The binder covered a mostly hydrophobic, helical stretch on the surface of glutamine--fructose-6-phosphate aminotransferase [isomerizing], with charged and polar side chains along its edge. All structures and binding effects described here were inferred by computation, and none was observed experimentally.

Target sequence: MSKIEEMSSHFTTAKDFIFLGRTYNHPVALEGALKLKEISYIHASGYAGGEFKHGPIALITDEVPVVCIAPKSEIYTKMVSNIQEIKARKGIIISIVTEGDQEAKSLSDYSFEIPECSEILSPILNVIPLQLLAYYSAIARGCPPDQPRNLAKSVTVE

Starting design, a 66-residue minibinder: YREVIRYAIKLLSKFDDEDSKLLRKAFKKVIKKDDIDEKDLEKLVRAFMAYLSGDSRELRRIAREL

Modelled complex:
Amino acid sequence: MSKIEEMSSHFTTAKDFIFLGRTYNHPVALEGALKLKEISYIHASGYAGGEFKHGPIALITDEVPVVCIAPKSEIYTKMVSNIQEIKARKGIIISIVTEGDQEAKSLSDYSFEIPECSEILSPILNVIPLQLLAYYSAIARGCPPDQPRNLAKSVTVE
Amino acid sequence: YREVIRYAIKLLSKFDDEDSKLLRKAFKKVIKKDDIDEKDLEKLVRAFMAYLSGDSRELRRIAREL
């Protein structure tokens, strides 16, 4: 069982997911939330990390998984700050980090490493764990996982 | 940049629909350039995200610009 598949099985009853991304990864957060809603019918919302303090932080409980896209970049420190705020509210942290990350990974309940790459192209890599999350979440909930644009079949090598 | 572009081409190779072929062709076109600029990379990412969201009009529009 892959790491993402195992993690997804723990959230079969979650009613809400929050996705956070900054700059180039804000569209990735929005896409991840959209796929999860489309495939699994979960209430999933994507936010820019800077918006988080102005409302969505009130939604955080120990039953809400928060996906934080925190690659090695100029926004990394800001994403770690968001993670710390979520942990203070007992939120569940699922982070997407660069290989070799120590800080964000140590603060996370679950983390998925991606290779270091240019920030402008990082959405291509960062969206992949989110595609897998949506795919395995659908399977765990008994929903049909086959969608035309889900890349899970292309990356099912653990 | 070239490693990520090659990876995207590999991911798309398992799909045979018209939009998948179009996106893969766009990635192959950019990777063959001697001097890839940030504008090309931004277009590839926008096209990739449009593809995933099912926005075929946006995908085709961007591919024509490349």

Initially, binder Tyr1, Val4 and Tyr7 in and beside helix 1, together with Leu41, Val45 and Phe48 in helix 3, lay over target Ile120, Leu121, Ile124 and Leu125. Binder Asp19 formed a salt bridge with target Arg149. Each candidate carried changes to the binder and was compared with its parent, the best design up to that point.

The first candidate, Glu3Arg/Glu42Arg/Leu52Asn, was predicted to bind far worse than the starting design, which remained the parent. Leu52 had rested against target Glu31, Val127 and Leu151, with a backbone hydrogen bond to Lys35, while the two glutamates had made little or no contact. The candidate could not be placed reliably on the target, so there were no new contacts to explain the result.

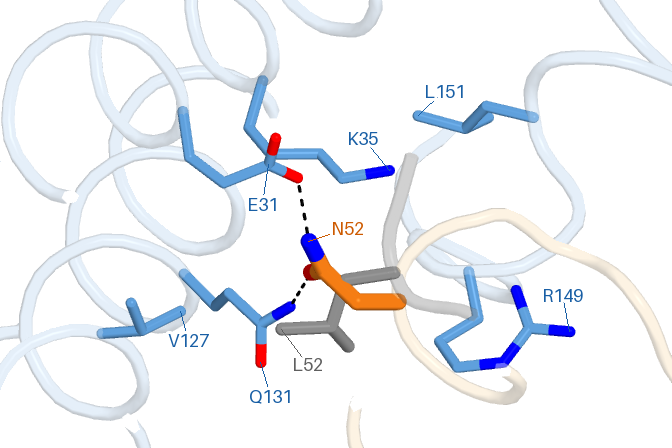
Leu52Asn near target Glu31, Val127 and Gln131, with the old side chain gray, the new one orange and target residues blue. Throughout, dashed lines are the polar contacts of just the one model drawn; some don't hold up in repeat predictions, and the text doesn't count them.

Tyr1Asp/Val4Ala/Leu52Asn was expected to enhance affinity and became the parent. Asp1 hydrogen-bonded to the side chain and backbone of target Ser118, where tyrosine had only packed. The smaller Ala4 sat against target Cys117 and Leu125, and Asn52 traded leucine's contacts for hydrogen bonds to target Glu31 and Gln131.

The whole binder also shifted: Leu11 and Lys14 left target Ser154, and Tyr7 reached target Phe112, Ile114 and Pro115. Polar ends and a small side chain beneath helix 1 may have suited this new position, though no change was tested alone. Asn52 was evidently acceptable in this combination.

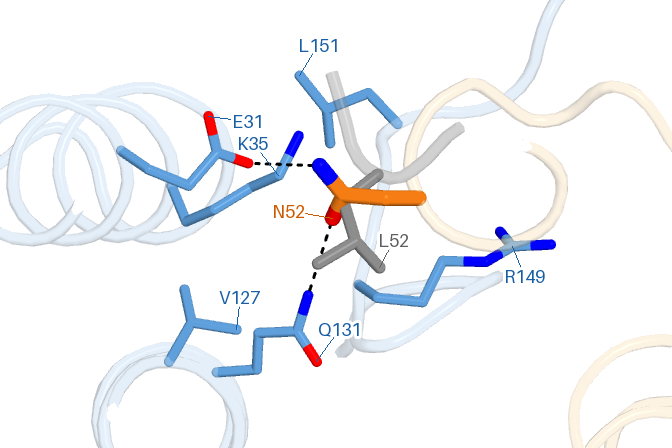
Leu52Asn among target Glu31, Lys35, Val127, Gln131 and Leu151.

With Phe27Leu/Leu44Val/Tyr51Phe, the binder was predicted to bind worse, and the parent was kept. Phe51 still lay against target Arg149, but the backbone hydrogen bond seen with tyrosine was gone, and binder Ala4 lost target Cys117. Positions 27 and 44 had only grazed target Ile124, so shrinking them may have mattered more to the binder's own packing.

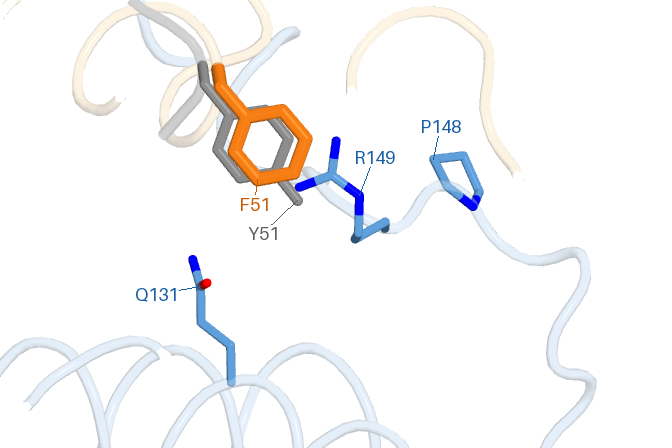
Tyr51Phe beside target Gln131, Pro148 and Arg149.

Ala4Met/Leu11Ala/Asp55Glu was expected to reduce affinity sharply and was dropped. In the parent, Ala4 fitted against target Cys117 and Leu125, Leu11 filled a hydrophobic patch of target Phe112, Ile128, Pro129 and Leu132, and Asp55 had no lasting contact. No dependable binding arrangement emerged. Methionine could have crowded the first site while alanine left the second underfilled.

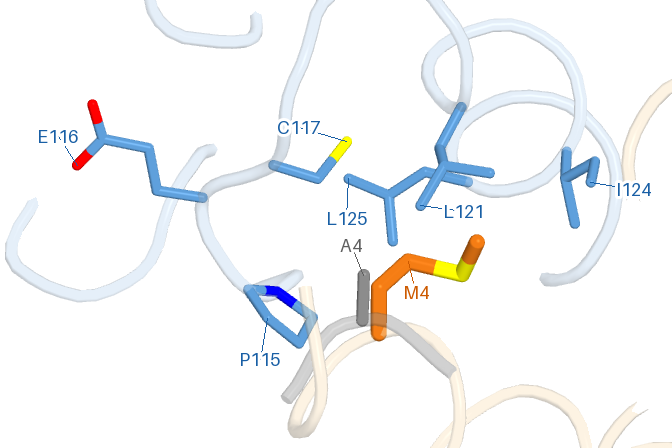
Ala4Met near target Cys117, Leu121 and Leu125.

Phe15His/Leu44Ile/Asn52Gln was predicted to bind worse and was also set aside. Phe15, in the loop after helix 1, had spanned target Leu132, Tyr135 and Pro148, whereas the more polar histidine kept only Tyr135. Gln52 held the hydrogen bond to target Glu31 but lost the one to Gln131, and position 44 stayed peripheral. Either loss could have contributed.

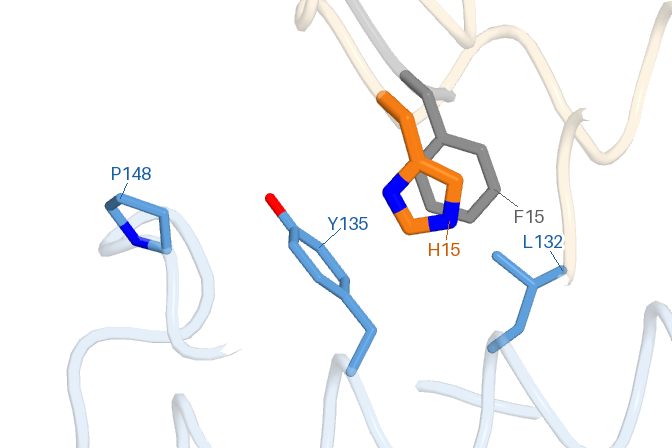
Phe15His against target Leu132, Tyr135 and Pro148.

Lys14Glu alone was expected to enhance affinity greatly, and it was carried forward. Lysine had simply leaned on target Met1. Glutamate hydrogen-bonded to target Ser2 and Tyr136 and packed against Leu132 and Tyr136, while binder Phe15 gained target Gln131. A carboxylate is a good acceptor for serine and tyrosine hydroxyls, so it probably anchored this end of helix 1.

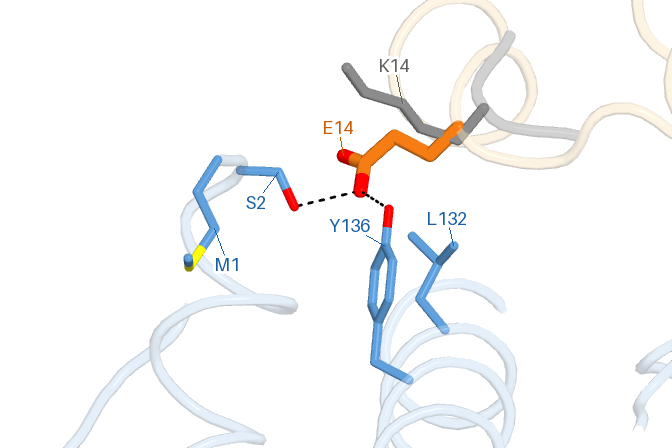
Lys14Glu with target Met1, Ser2, Leu132 and Tyr136.

The candidate Glu3Arg/Tyr7Leu/Met49Ala was predicted to bind better still and became the new parent. Glu3 had sat close to the like-charged target Glu99, and arginine turned that pairing into a salt bridge while staying against Pro115. Leu7 preserved tyrosine's packing on target Phe112, Ile114, Pro115 and Leu125, though not its hydrogen bond to the Glu113 backbone.

Position 49 had no stable contact before or after. Elsewhere, binder Ile5 gained target Leu121 and Asn52 lost target Glu31. The charge reversal offered the simplest explanation, but it was not isolated, and its appearance in the first candidate suggested that context mattered.

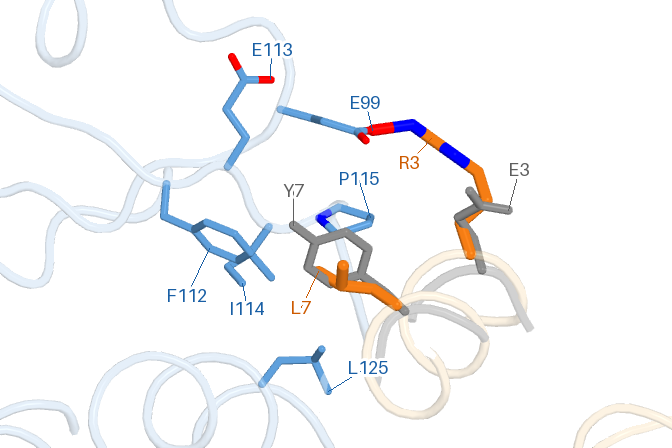
Tyr7Leu and Glu3Arg near target Glu99, Phe112, Ile114, Pro115 and Leu125.

A large reduction in affinity was expected for Ala8Lys/Leu12Arg/Gly54Ser, which was discarded. Ala8 had lightly touched target Leu125 and Ile128, Leu12 had packed against Ile128, and Gly54 had just reached target Arg149. The candidate found no convincing placement. Long, charged side chains facing a hydrophobic surface were a plausible cause, since burying an unpaired charge is costly.

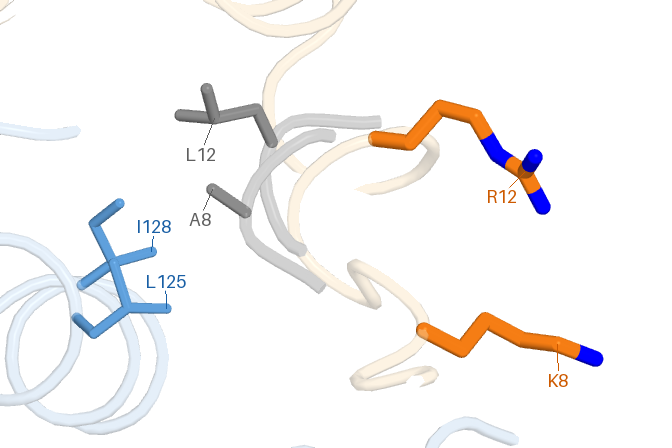
Ala8Lys and Leu12Arg, laid onto the parent's pose, near target Leu125 and Ile128.

Asp16Asn/Lys32Arg/Glu42Arg was predicted to bind about as well as the parent, which stayed in place. Position 16 brushed target Tyr135 with either side chain, position 32 remained clear of the target, and Arg42 lost glutamate's faint contact with target Ile120. Binder Glu38 picked up Ile120 with no apparent benefit.

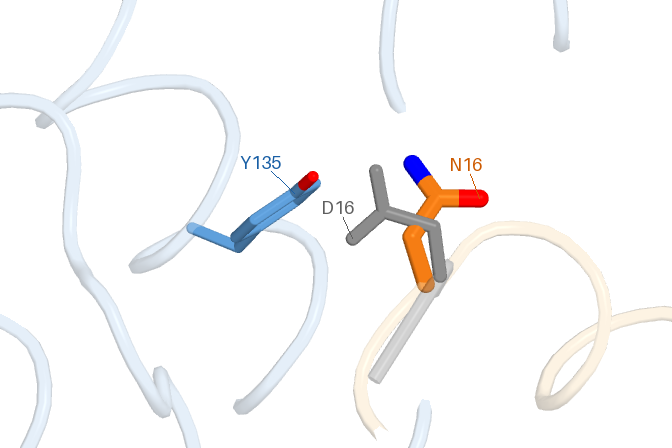
Asp16Asn next to target Tyr135.

Leu22Val/Lys32Arg/Glu42Arg left the expected affinity essentially unchanged and was not adopted. Neither helix 2 position engaged the target before or after. Arg42 skimmed target Ile120 as glutamate had, and binder Glu38 again settled against it.

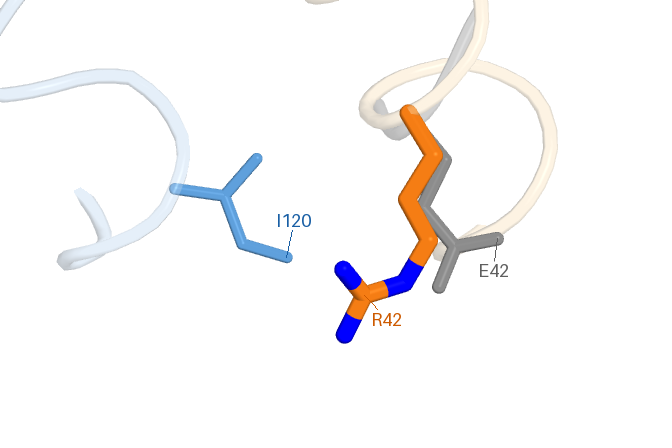
Glu42Arg beside target Ile120.

Leu7Ala was predicted to bind much like the parent, so leucine was retained. Alanine kept target Pro115 but lost Phe112, Ile114 and Leu125, and binder Ala4 lost target Cys117. The contacts did not explain this tolerance, which suggested that bulk at position 7 mattered less than its many neighbours implied.

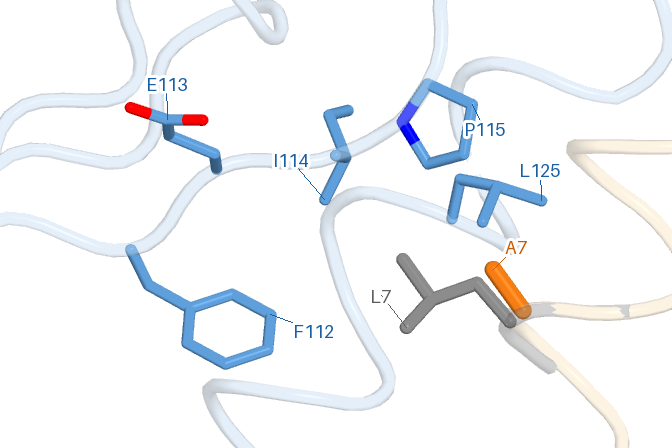
Leu7Ala near target Phe112, Ile114, Pro115 and Leu125.

No real change in affinity was expected from Asp16Asn/Leu22Val/Ser56Thr, and the parent stood. Asn16 formed a hydrogen bond with target Tyr135, which aspartate had only approached, while positions 22 and 56 stayed out of steady contact. A hydrogen bond at the rim may add little because water competes for both partners.

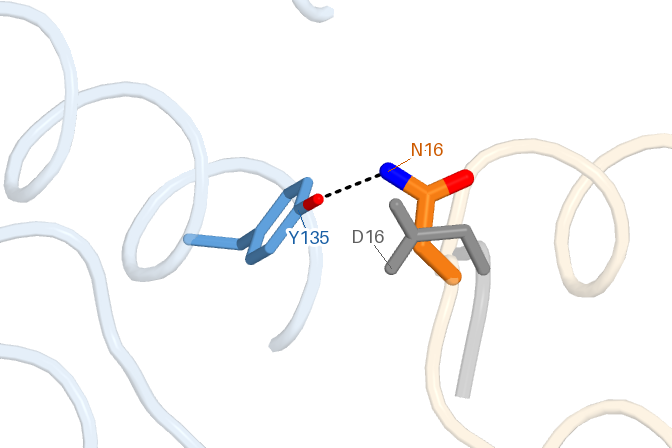
Asp16Asn alongside target Tyr135.

Phe15Tyr/Leu41Arg/Arg46Glu was predicted to bind about equally well and did not replace the parent. Tyr15 kept target Leu132, Tyr135 and Pro148 but lost Gln131. Arg41 packed on target Ile120 and Leu121 as leucine had, presumably through its aliphatic stem, and position 46 remained outside the interface. Binder Leu44 and Val45 gained packing while Leu7 and Leu12 lost some, which may have balanced out.

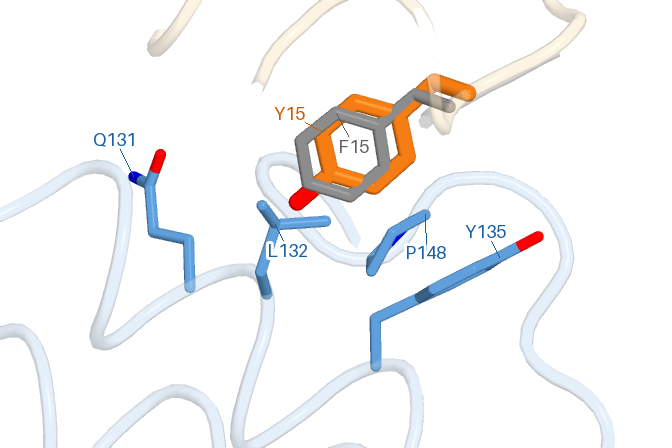
Phe15Tyr with target Gln131, Leu132, Tyr135 and Pro148.

On its own, Glu42Arg was expected neither to enhance nor to reduce affinity appreciably, and it was not kept. Both side chains only grazed target Ile120, and binder Glu38 gained that contact once more. Charge at this edge position seemed unimportant in this parent.

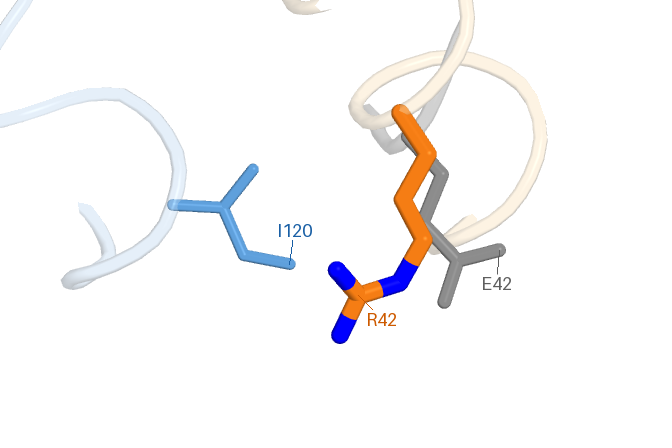
Glu42Arg near target Ile120.

Ser56Thr had no appreciable effect on predicted binding, and the parent was unchanged. Neither side chain at this helix 4 position held onto the target. Binder Tyr51 gained a hydrogen bond to target Arg149 without an evident advantage.

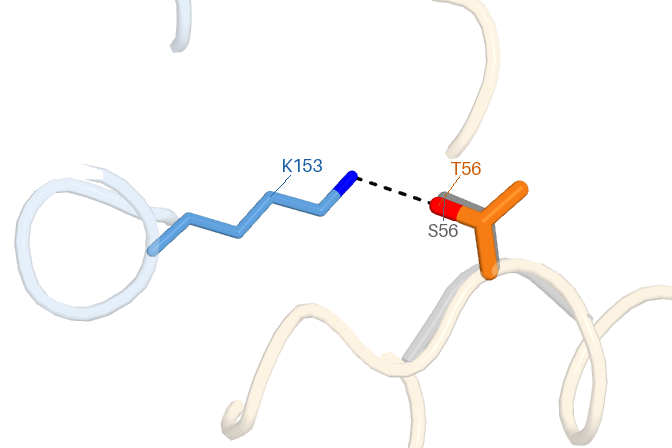
Ser56Thr near target Lys153.

The Phe48Leu candidate was predicted to bind worse and was not taken forward. Phenylalanine had stretched from helix 3 across target Ile124, Val127 and Ile128, and leucine no longer reached Ile128. Binder Phe27 gained contact with target Ile124, which did not compensate. The larger ring probably filled this hydrophobic site more completely.

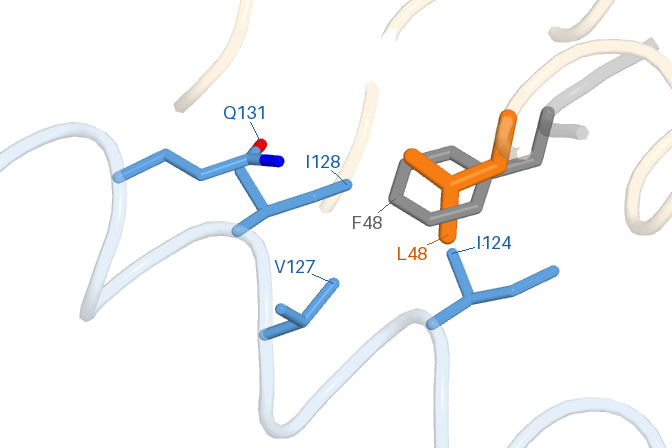
Phe48Leu against target Ile124, Val127 and Ile128.

The best design overall was the seventh candidate, carrying Tyr1Asp/Glu3Arg/Val4Ala/Tyr7Leu/Lys14Glu/Met49Ala/Leu52Asn relative to the start. It was predicted to bind far better than the starting design, with a confidently modelled interface.

Final sequence: DRRAIRLAIKLLSEFDDEDSKLLRKAFKKVIKKDDIDEKDLEKLVRAFAAYNSGDSRELRRIAREL

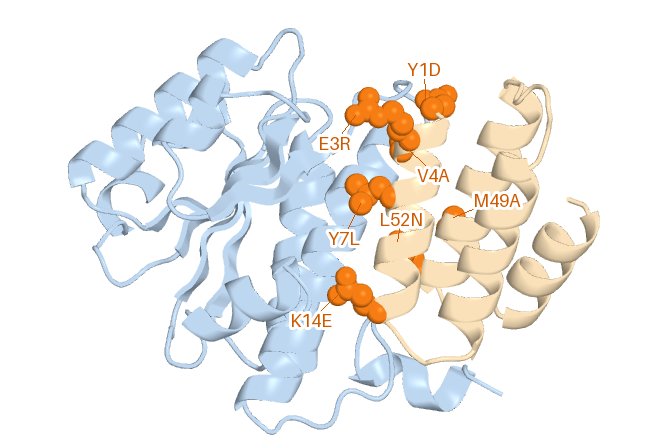
The final complex, with the target pale blue, the binder pale orange and side chains that differ from the start as orange spheres.

The predictions favored a hydrophobic centre with well-matched polar groups around it. In the centre, binder Phe48 covered target Ile124, Val127 and Ile128, and its ring was preferred to leucine. Leu11 and Leu12 also met target Ile128, small Ala4 fitted against target Cys117 and Leu125, and position 15 accepted phenylalanine or tyrosine over target Leu132, Tyr135 and Pro148.

At the rim, the clearest preference was for glutamate at binder position 14, facing target Ser2 and Tyr136. Arg3 opposite target Glu99, Asp1 at target Ser118 and Asn52 at target Gln131 were favored only as parts of combinations. Binder Asp17 and Asp19 paired with target Arg149 but were never varied. Positions 7, 16, 22, 32, 41, 42, 46 and 56 tolerated the replacements tried in the later parent.

Beyond leucine at position 48, the predictions argued against charged side chains at 8 and 12, methionine at 4 with alanine at 11, histidine at 15 with glutamine at 52, and smaller side chains at 27 and 44 with phenylalanine at 51. Each of these warnings came from grouped changes, so it applied to the combination more firmly than to any one residue.